Client: This site on nicotinamidase from Gracilibacillus boraciitolerans mixes greasy side chains with charged and polar ones, across helix, strand and loop. How does an antibody cover the first kind without burying the second unpartnered?

The target sequence is: MMKKTAVLVIDMINNFNFYEGDLLLHNTKEILSNVVKLKKYAKEHQFPIIYINDHYDTWDTNYKQIAQTCSSEKNEEVIAQGIPEKEDYFIMKPQMSGFFRTPLRSLLEHLEIEHLILTGIAGNICVLFTANDAHMRGYTIHVPPENCIASNTDRHNKEALKLMSEVFKADTEAI

The starting Fv, with each chain numbered sequentially, is: VH: EVKLLESGPGLVAPSESLSITCTISGFSLTSHGVSWIRQPPGKGLEWLGVIRTDGSTVFNSLFKSRLSITRDNSKSQVFLEMDSLQTDDTAMYYCAKAKTQVLLDYWGQGTSVTVSS VL: EIVMTQSPKFMSTSIGDRVNITCKATQNIDFELTWYQQKPGQSPQALIFLASIHVTGVPARFTGSGSGTDFTLTINNVKSEDLADYFCLQTYESERTFGSGTKLEIK

Predicted starting complex, target first:
């Protein structure tokens, strides 16, 4: 019996205004077509898609205000992939992990989810720490390698995937 | 398109029974539960109970002894029955669809029930 | 049973104001709280579920926050169409309970 699965799209609404932001932006653009394919795969299988994003100090607004605050000419195609479609869910997070002080666990329980497919940025930061919390809570994890997550550097991304595979027992094969 | 429509008697004498039918379309009773809520005139919302996808029910404990919720999946109908009505049972009665167990995403327009002697 | 207490019971405000409506539970309900809006003569409509998750189509000026026992619905830049009664609903226990309600009026 196939496990009940949700897709987590992490921190795709991002202004990239930090020291290595241009590196992350470049690497994120490289995965965009795969993020789109993963979301289409999820819709075809009726897997819930849950967007999880840093609030950018806009706790009293929704994703539209976060997207407006973060948008520029350089990043609009990336931000488009972080915007929920009809029937999708959106959660703001205060810290690196999508589970920390958020309703993510409650939502996953009500949707009866057993398996998580993770995509987004950064692979060695928010994706990694969300995967850790998911593992500790008993979820099985699939992180498609290099196709659906990006970090500031390729080395950081590969290190994160190695940890998730070896320590969290995540499936890292391509979909 | 999801729709719910309540149909009830309008007027009920004290001590008699109430029967309201919720007719649904656009979803299956085996995929989504249906909750019943009432609102006395000028007052707040009062949760009455739910029938879940497996047919199990949960009731507000204040009404449990005189409340029944049943369904007919083939007719896409949910039934609310309440016994021993009194004047303070006068209210607007709603049925609502559960998108998830925590979200009532579609509500009927309600049916008004007046209990008077 | 879990009792949900809303405050204020009644609030009069002006267009453009920021409004906070609170809901307090008698026990920890984690994130299990949904906010409903009921405009005059209409059925309730969901705004926010699981404390902070927007229902599709709800204006950005509505936000939800809190966990545990204390929850807040915030309405920024109040508009005339926000004239309504507001209710919270706990979903932590199978036996659901609505909050006492808050009536929002425009001066």
């Amino acid at each position: 019996m196939m496990k009940k699965t949700a897709v987590l799209v992490i921190d795709m609404i991002n202004n990239f205004n930090f020291y290595e932001g241009d590196l992350l932006l470049h690497n994120t653009k490289e995965i965009l077509s795969n993020v789109v394919k993963l979301k289409k795969y999820a819709k075809e299988h009726q897997f819930p898609i849950i967007y999880i994003n840093d609030h950018y100090d806009t706790w009293d607004t929704n994703y539209k205000q976060i997207a407006q605050t973060c948008s520029s000419e350089k990043n609009e195609e990336v931000i488009a992939q972080g915007i929920p479609e009809k029937e999708d869910y959106f959660i703001m997070k205060p810290q690196m992990s999508g589970f920390f002080r958020t309703p993510l666990r409650s939502l996953l329980e009500h949707l009866e989810i057993e398996h998580l497919i993770l995509t987004g940025i950064a692979g060695n930061i928010c994706v990694l720490f969300t995967a850790n919390d998911a593992h500790m809570r008993g979820y099985t994890i699939h992180v498609p390698p290099e196709n659906c997550i990006a970090s500031n550097t390729d080395r950081h991304n590969k290190e994160a995937l190695k940890l998730m595979s070896e320590v969290f027992k995540a499936d890292t094969e391509a979909i | 398109e999801v729709k719910l429509l309540e149909s009830g008697p309008g007027l009920v004498a004290p001590s008699e029974s109430l029967s309201i039918t919720c007719t649904i379309s656009g979803f299956s009773l085996t995929s989504h539960g249906v909750s019943w809520i009432r609102q006395p005139p000028g007052k707040g919302l009062e949760w009455l109970g739910v029938i879940r996808t497996d047919g199990s029910t949960v009731f507000n404990s204040l009404f449990k002894s005189r409340l029944s919720i049943t369904r007919d999946n083939s007719k896409s109908q949910v039934f609310l029955e309440m016994d021993s009505l009194q004047t303070d049972d006068t209210a607007m009665y709603y049925c609502a669809k559960a998108k998830t167990q925590v979200l009532l995403d579609y509500w009927g327009q309600g049916t008004s029930v007046t209990v008077s002697s | 049973e879990i009792v949900m207490t809303q405050s204020p019971k009644f609030m009069s405000t002006s267009i453009g104001d920021r409004v906070n409506i609170t809901c307090k539970a008698t026990q920890n309900i984690d994130f299990e709280l949904t906010w409903y809006q009921q405009k005059p003569g209409q059925s309730p409509q969901a705004l926010i579920f699981l404390a902070s998750i927007h229902v599709t189509g709800v204006p950005a000026r509505f936000t939800g926050s809190g966990s545990g026992t204390d929850f807040t619905l915030t309405i920024n830049n109040v508009k005339s169409e926000d004239l309504a009664d507001y209710f919270c609903l706990q979903t932590y226990e199978s036996e659901r309970t609505f909050g006492s309600g808050t009536k929002l009026e425009i001066k």

Consultant: It has to match the chemistry patch by patch. Every structure and binding outcome here is computed, and none is measured. At the start, light-chain residues cover the target's Y89, I91 and the stretch from R101 to H110, while heavy CDR-H3 reaches H110 and E87. Each variant is made from the current lead and compared with it.

Client: What happens with heavy K99R, light F31I and light I53V together?

Consultant: Predicted affinity decreases sharply. In the starting design, heavy K99 forms a salt bridge with the target's E87, light F31 lies against R101, T102 and P103, and light I53 contacts I91, P103 and L107. The variant has no reliable pose. Shrinking both hydrophobic side chains may cost packing, but no single substitution can be blamed.

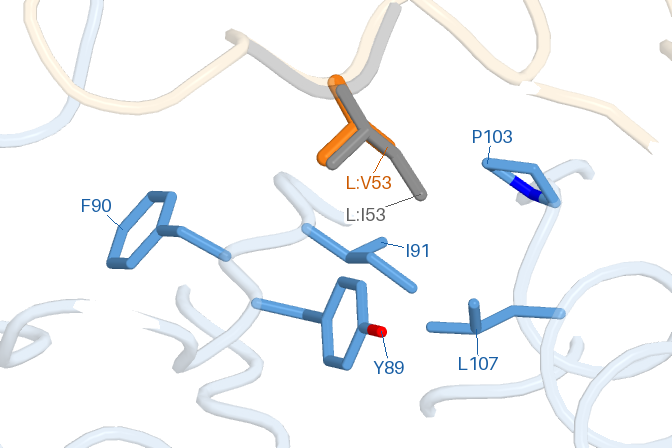
Light I53V is overlaid on the starting pose near Y89, F90, I91, P103 and L107, with the old side chain gray, the new one orange and target residues blue. These views use one predicted model apiece and draw its polar contacts as dashes; the text goes by what most predictions agree on, which may be fewer bonds.

Client: And heavy T100L, in CDR-H3?

Consultant: It brings a large decrease in predicted affinity. The threonine only grazes the target's Y89 and L111, and with leucine the model cannot place the antibody confidently. Those neighbors are hydrophobic, but there may be too little room for a longer branched side chain.

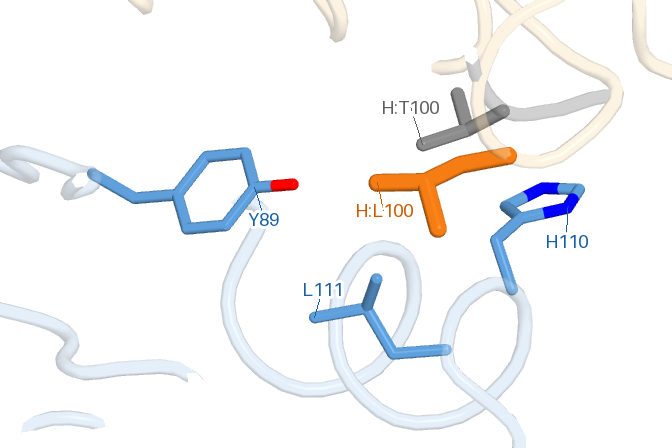
Heavy T100L is overlaid on the starting pose beside target Y89, H110 and L111.

Client: How does light F31Q fare, in CDR-L1?

Consultant: Predicted affinity decreases steeply. Phenylalanine offers a flat, nonpolar face to the target's R101, T102 and P103, and aromatic rings pair well with proline. A flexible, polar glutamine probably cannot supply that surface, and no dependable pose emerges.

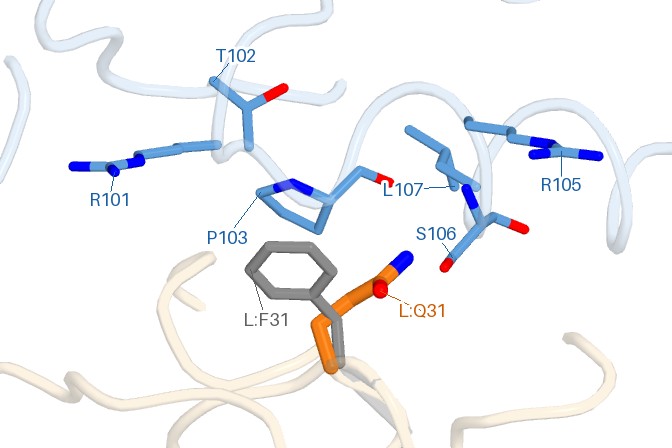
Light F31Q is overlaid on the starting pose near target R101, T102, P103, R105, S106 and L107.

Client: What about its neighbor, with light D30G?

Consultant: The decrease in predicted affinity is large. The aspartate merely brushes the target's S106 and the glycine variant has no trustworthy pose, so contacts explain little. Losing the charge or loosening the loop could be responsible.

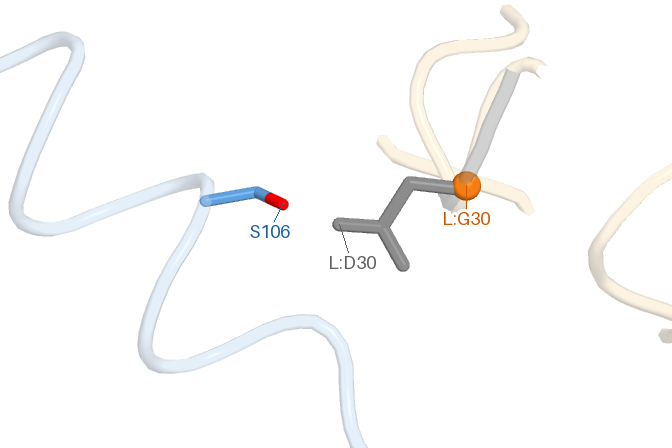
Light D30G is overlaid on the starting pose next to target S106.

Client: What does light S52V do in CDR-L2?

Consultant: Predicted affinity increases. Serine hardly reaches the target's P103, whereas valine rests against it, plausibly because its methyl groups suit the nonpolar proline ring. Light T56 also gains a hydrogen bond to the backbone of target K86. This variant becomes the current lead.

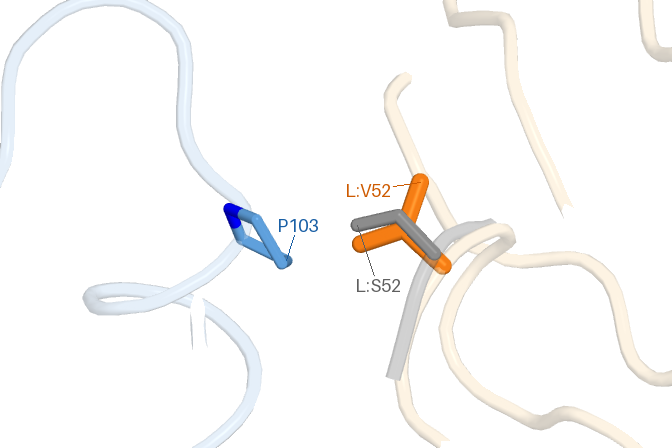
Light S52V is shown beside target P103.

Client: Suppose light F31W, E32N and L50V are added together.

Consultant: Predicted affinity decreases greatly. In the lead, light F31 covers the target's R101 to P103, light E32 hydrogen-bonds to H110, and light L50 sits against P103, S106 and L107. The variant cannot be placed with confidence. A larger ring, a shorter polar group and a smaller aliphatic one could each disturb the fit, and this result cannot separate them.

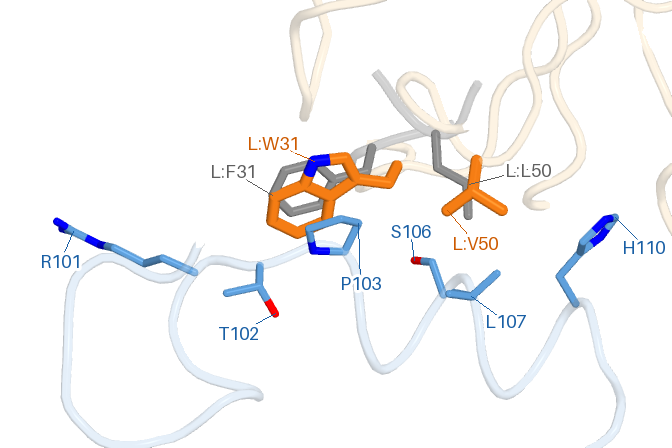
Light F31W and L50V are shown with target R101, T102, P103, S106, L107 and H110.

Client: What is the outcome for heavy V102Q, in CDR-H3?

Consultant: Predicted affinity decreases. Valine leans on the target's H110, and glutamine keeps that contact while adding a hydrogen bond to it. However, light T56 loses its bond to the K86 backbone. The new bond may not repay the cost of stripping water from a flexible amide and holding it still.

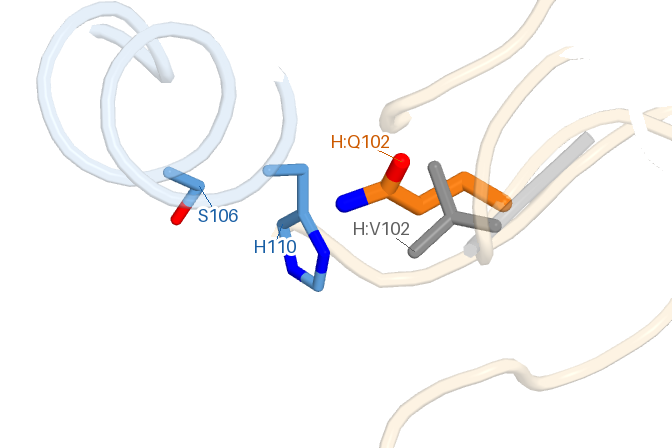
Heavy V102Q is shown near target S106 and H110.

Client: How about light D30S?

Consultant: There is a steep decrease in predicted affinity. In the current lead, light D30 forms a salt bridge with the target's R105. Serine gives that up and only skims S106, and light F31 loses contact with R101. The aspartate may help position the neighboring ring as well as pairing charges.

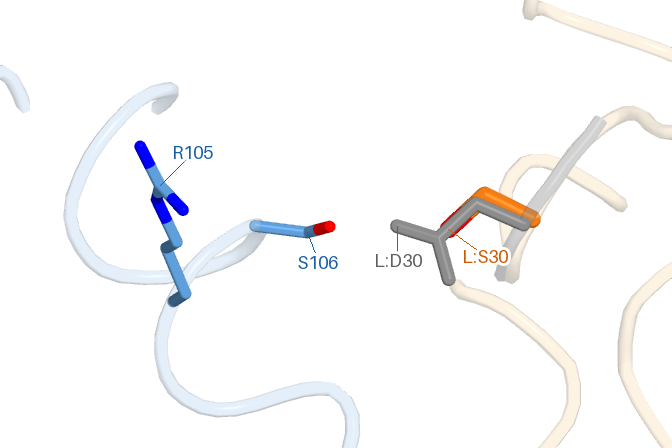
Light D30S is shown with target R105 and S106.

Client: Does light F31Q behave any differently now that light V52 is present?

Consultant: No, predicted affinity again decreases sharply. The ring's contacts with target R101, T102 and P103 give way to an uncertain pose. The nearby valine evidently cannot stand in for the phenylalanine.

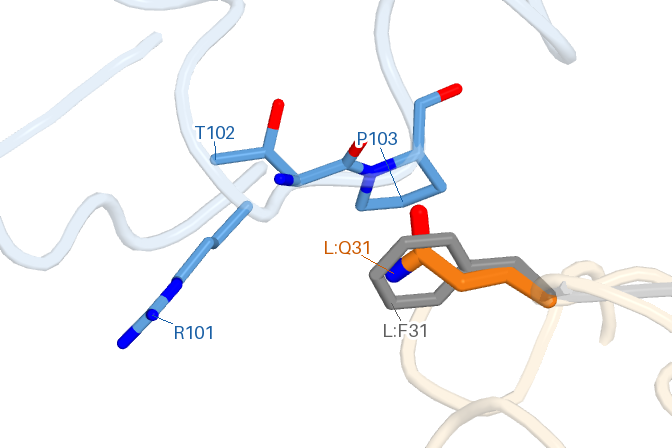
Light F31Q is overlaid on the lead's pose against target R101, T102 and P103.

Client: And light L50V by itself, in CDR-L2?

Consultant: Predicted affinity decreases by a wide margin. Leucine spans the target's P103, S106 and L107, but valine reaches only P103, and light H54 also loses contact with target N62. Both side chains are hydrophobic, so the likely problem is reach along the helix.

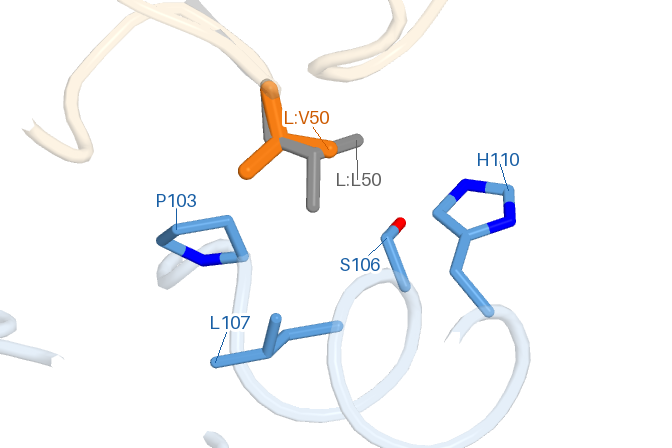
Light L50V is shown with target P103, S106, L107 and H110.

Client: What comes of combining heavy R52W, heavy Q101R and light D30E?

Consultant: The combination decreases predicted affinity. Heavy position 52, in CDR-H2, makes no lasting target contact with either residue. Heavy Q101 grazes the target's H110 and E112, while arginine finds no stable partner. Light E30 keeps the charge but loses the salt bridge to R105. That loss fits the other results at light position 30, although this variant does not isolate it.

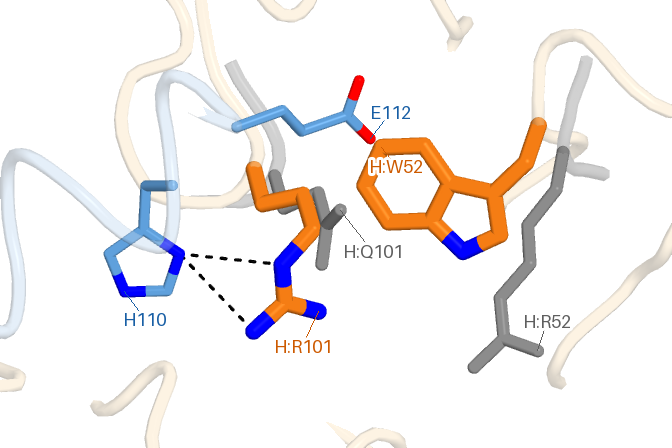
Heavy Q101R and R52W are shown with target H110 and E112.

Client: What about heavy T100S?

Consultant: Here predicted affinity increases. Threonine just brushes the target's L111, whereas serine nestles against H110 and hydrogen-bonds to it. Heavy K99 and L103 also close in on H110. Light E32 leaves that histidine to bond with S106, and light I53 loses P103. Dropping a methyl group seems to let CDR-H3 settle around the histidine, which would fit the leucine result too. This is now the current lead.

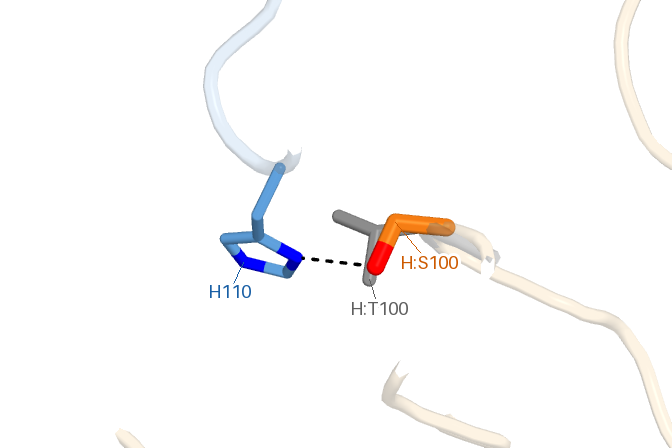
Heavy T100S is shown beside target H110, with the earlier binder overlaid on the new pose.

Client: How do heavy S100R, light F49Y and light L50I do together?

Consultant: Predicted affinity decreases substantially. Heavy R100 still touches the target's H110 and gains a salt bridge with E112, but loses serine's hydrogen bond. Light F49, a framework residue, lies against Y89, L107 and H110, whereas tyrosine only skims Y89 and H110. Light I50 keeps S106 and L107 and adds H110. The new salt bridge apparently cannot offset the losses, though no one substitution is singled out.

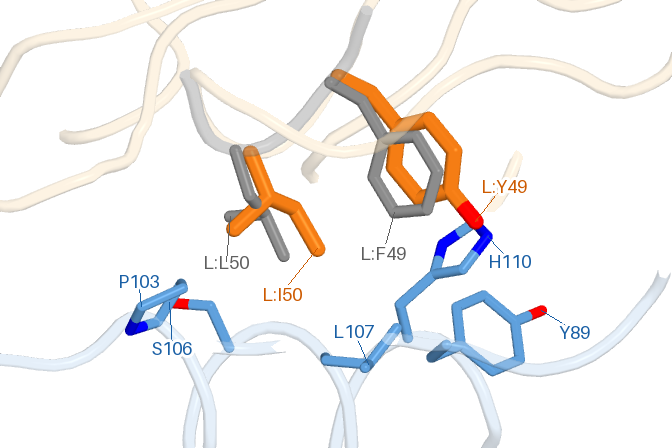
Light L50I and F49Y are shown with target Y89, P103, S106, L107 and H110.

Client: And heavy R52W, Q101R and V102Y as a set?

Consultant: They give an increase in predicted affinity. Heavy W52 has no persistent target contact, and heavy R101 merely approaches E109. Where heavy V102 touches only H110, tyrosine lies along S106, E109 and H110 and hydrogen-bonds to S106 and E109. Light E32 gives up its bond to S106. The tyrosine is the likeliest contributor, since its rigid ring offers broader packing than valine or glutamine, but it is never tested alone. All three substitutions pass into the current lead.

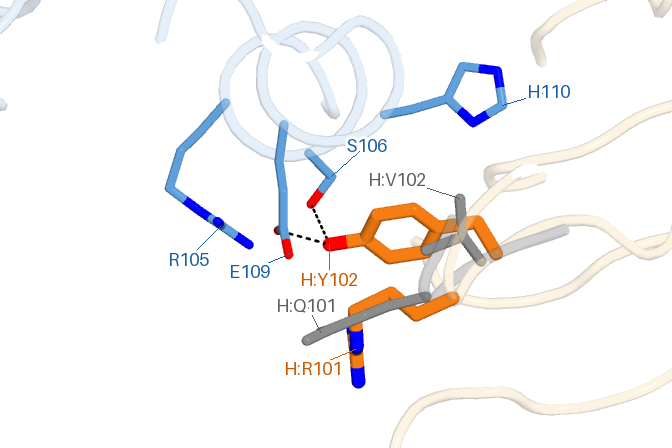
Heavy V102Y and Q101R are shown with target R105, S106, E109 and H110.

Client: What does heavy S100N do?

Consultant: It decreases predicted affinity. Asparagine preserves the hydrogen bond to the target's H110 but loses serine's close packing there. Again, the position appears to prefer a very small side chain.

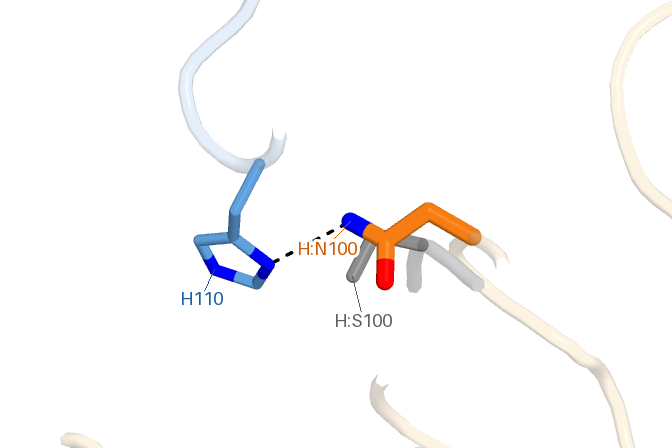
Heavy S100N is shown next to target H110.

Client: Which design is best overall?

Consultant: The one carrying light S52V with heavy R52W, T100S, Q101R and V102Y. Its predicted affinity is far higher than that of the starting design, and its modelled interface is confident.

Its sequence is: VH: EVKLLESGPGLVAPSESLSITCTISGFSLTSHGVSWIRQPPGKGLEWLGVIWTDGSTVFNSLFKSRLSITRDNSKSQVFLEMDSLQTDDTAMYYCAKAKSRYLLDYWGQGTSVTVSS VL: EIVMTQSPKFMSTSIGDRVNITCKATQNIDFELTWYQQKPGQSPQALIFLAVIHVTGVPARFTGSGSGTDFTLTINNVKSEDLADYFCLQTYESERTFGSGTKLEIK

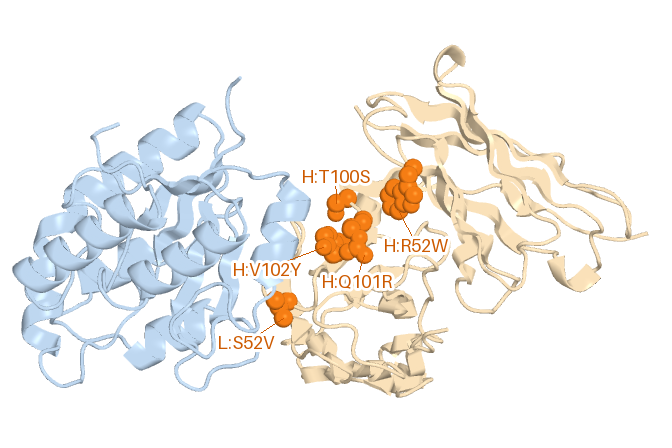
The whole final complex is shown with the target pale blue, the binder pale orange and the side chains that differ from the start as orange spheres.

Client: So what does this target want from a binder?

Consultant: The predictions favor nonpolar cover around the target's P103 and L107: phenylalanine at light 31, leucine at light 50 and valine at light 52. Light F49 adds packing on L107 and H110, and light I53 on Y89 and I91. Aspartate is preferred at light 30, although its salt bridge to R105 is not among the final design's main contacts.

Around the target's H110, they favor a small hydrogen-bonding serine at heavy 100, supported by heavy K99 and L103. Tyrosine at heavy 102 probably helps by combining a ring with a hydroxyl that reaches S106 and E109.

They argue against a polar replacement for light F31, shortening light L50, removing the acid at light 30 and adding bulk at heavy 100. An extra hydrogen bond or salt bridge is not enough by itself, and the favored polar contacts are those that come with close packing.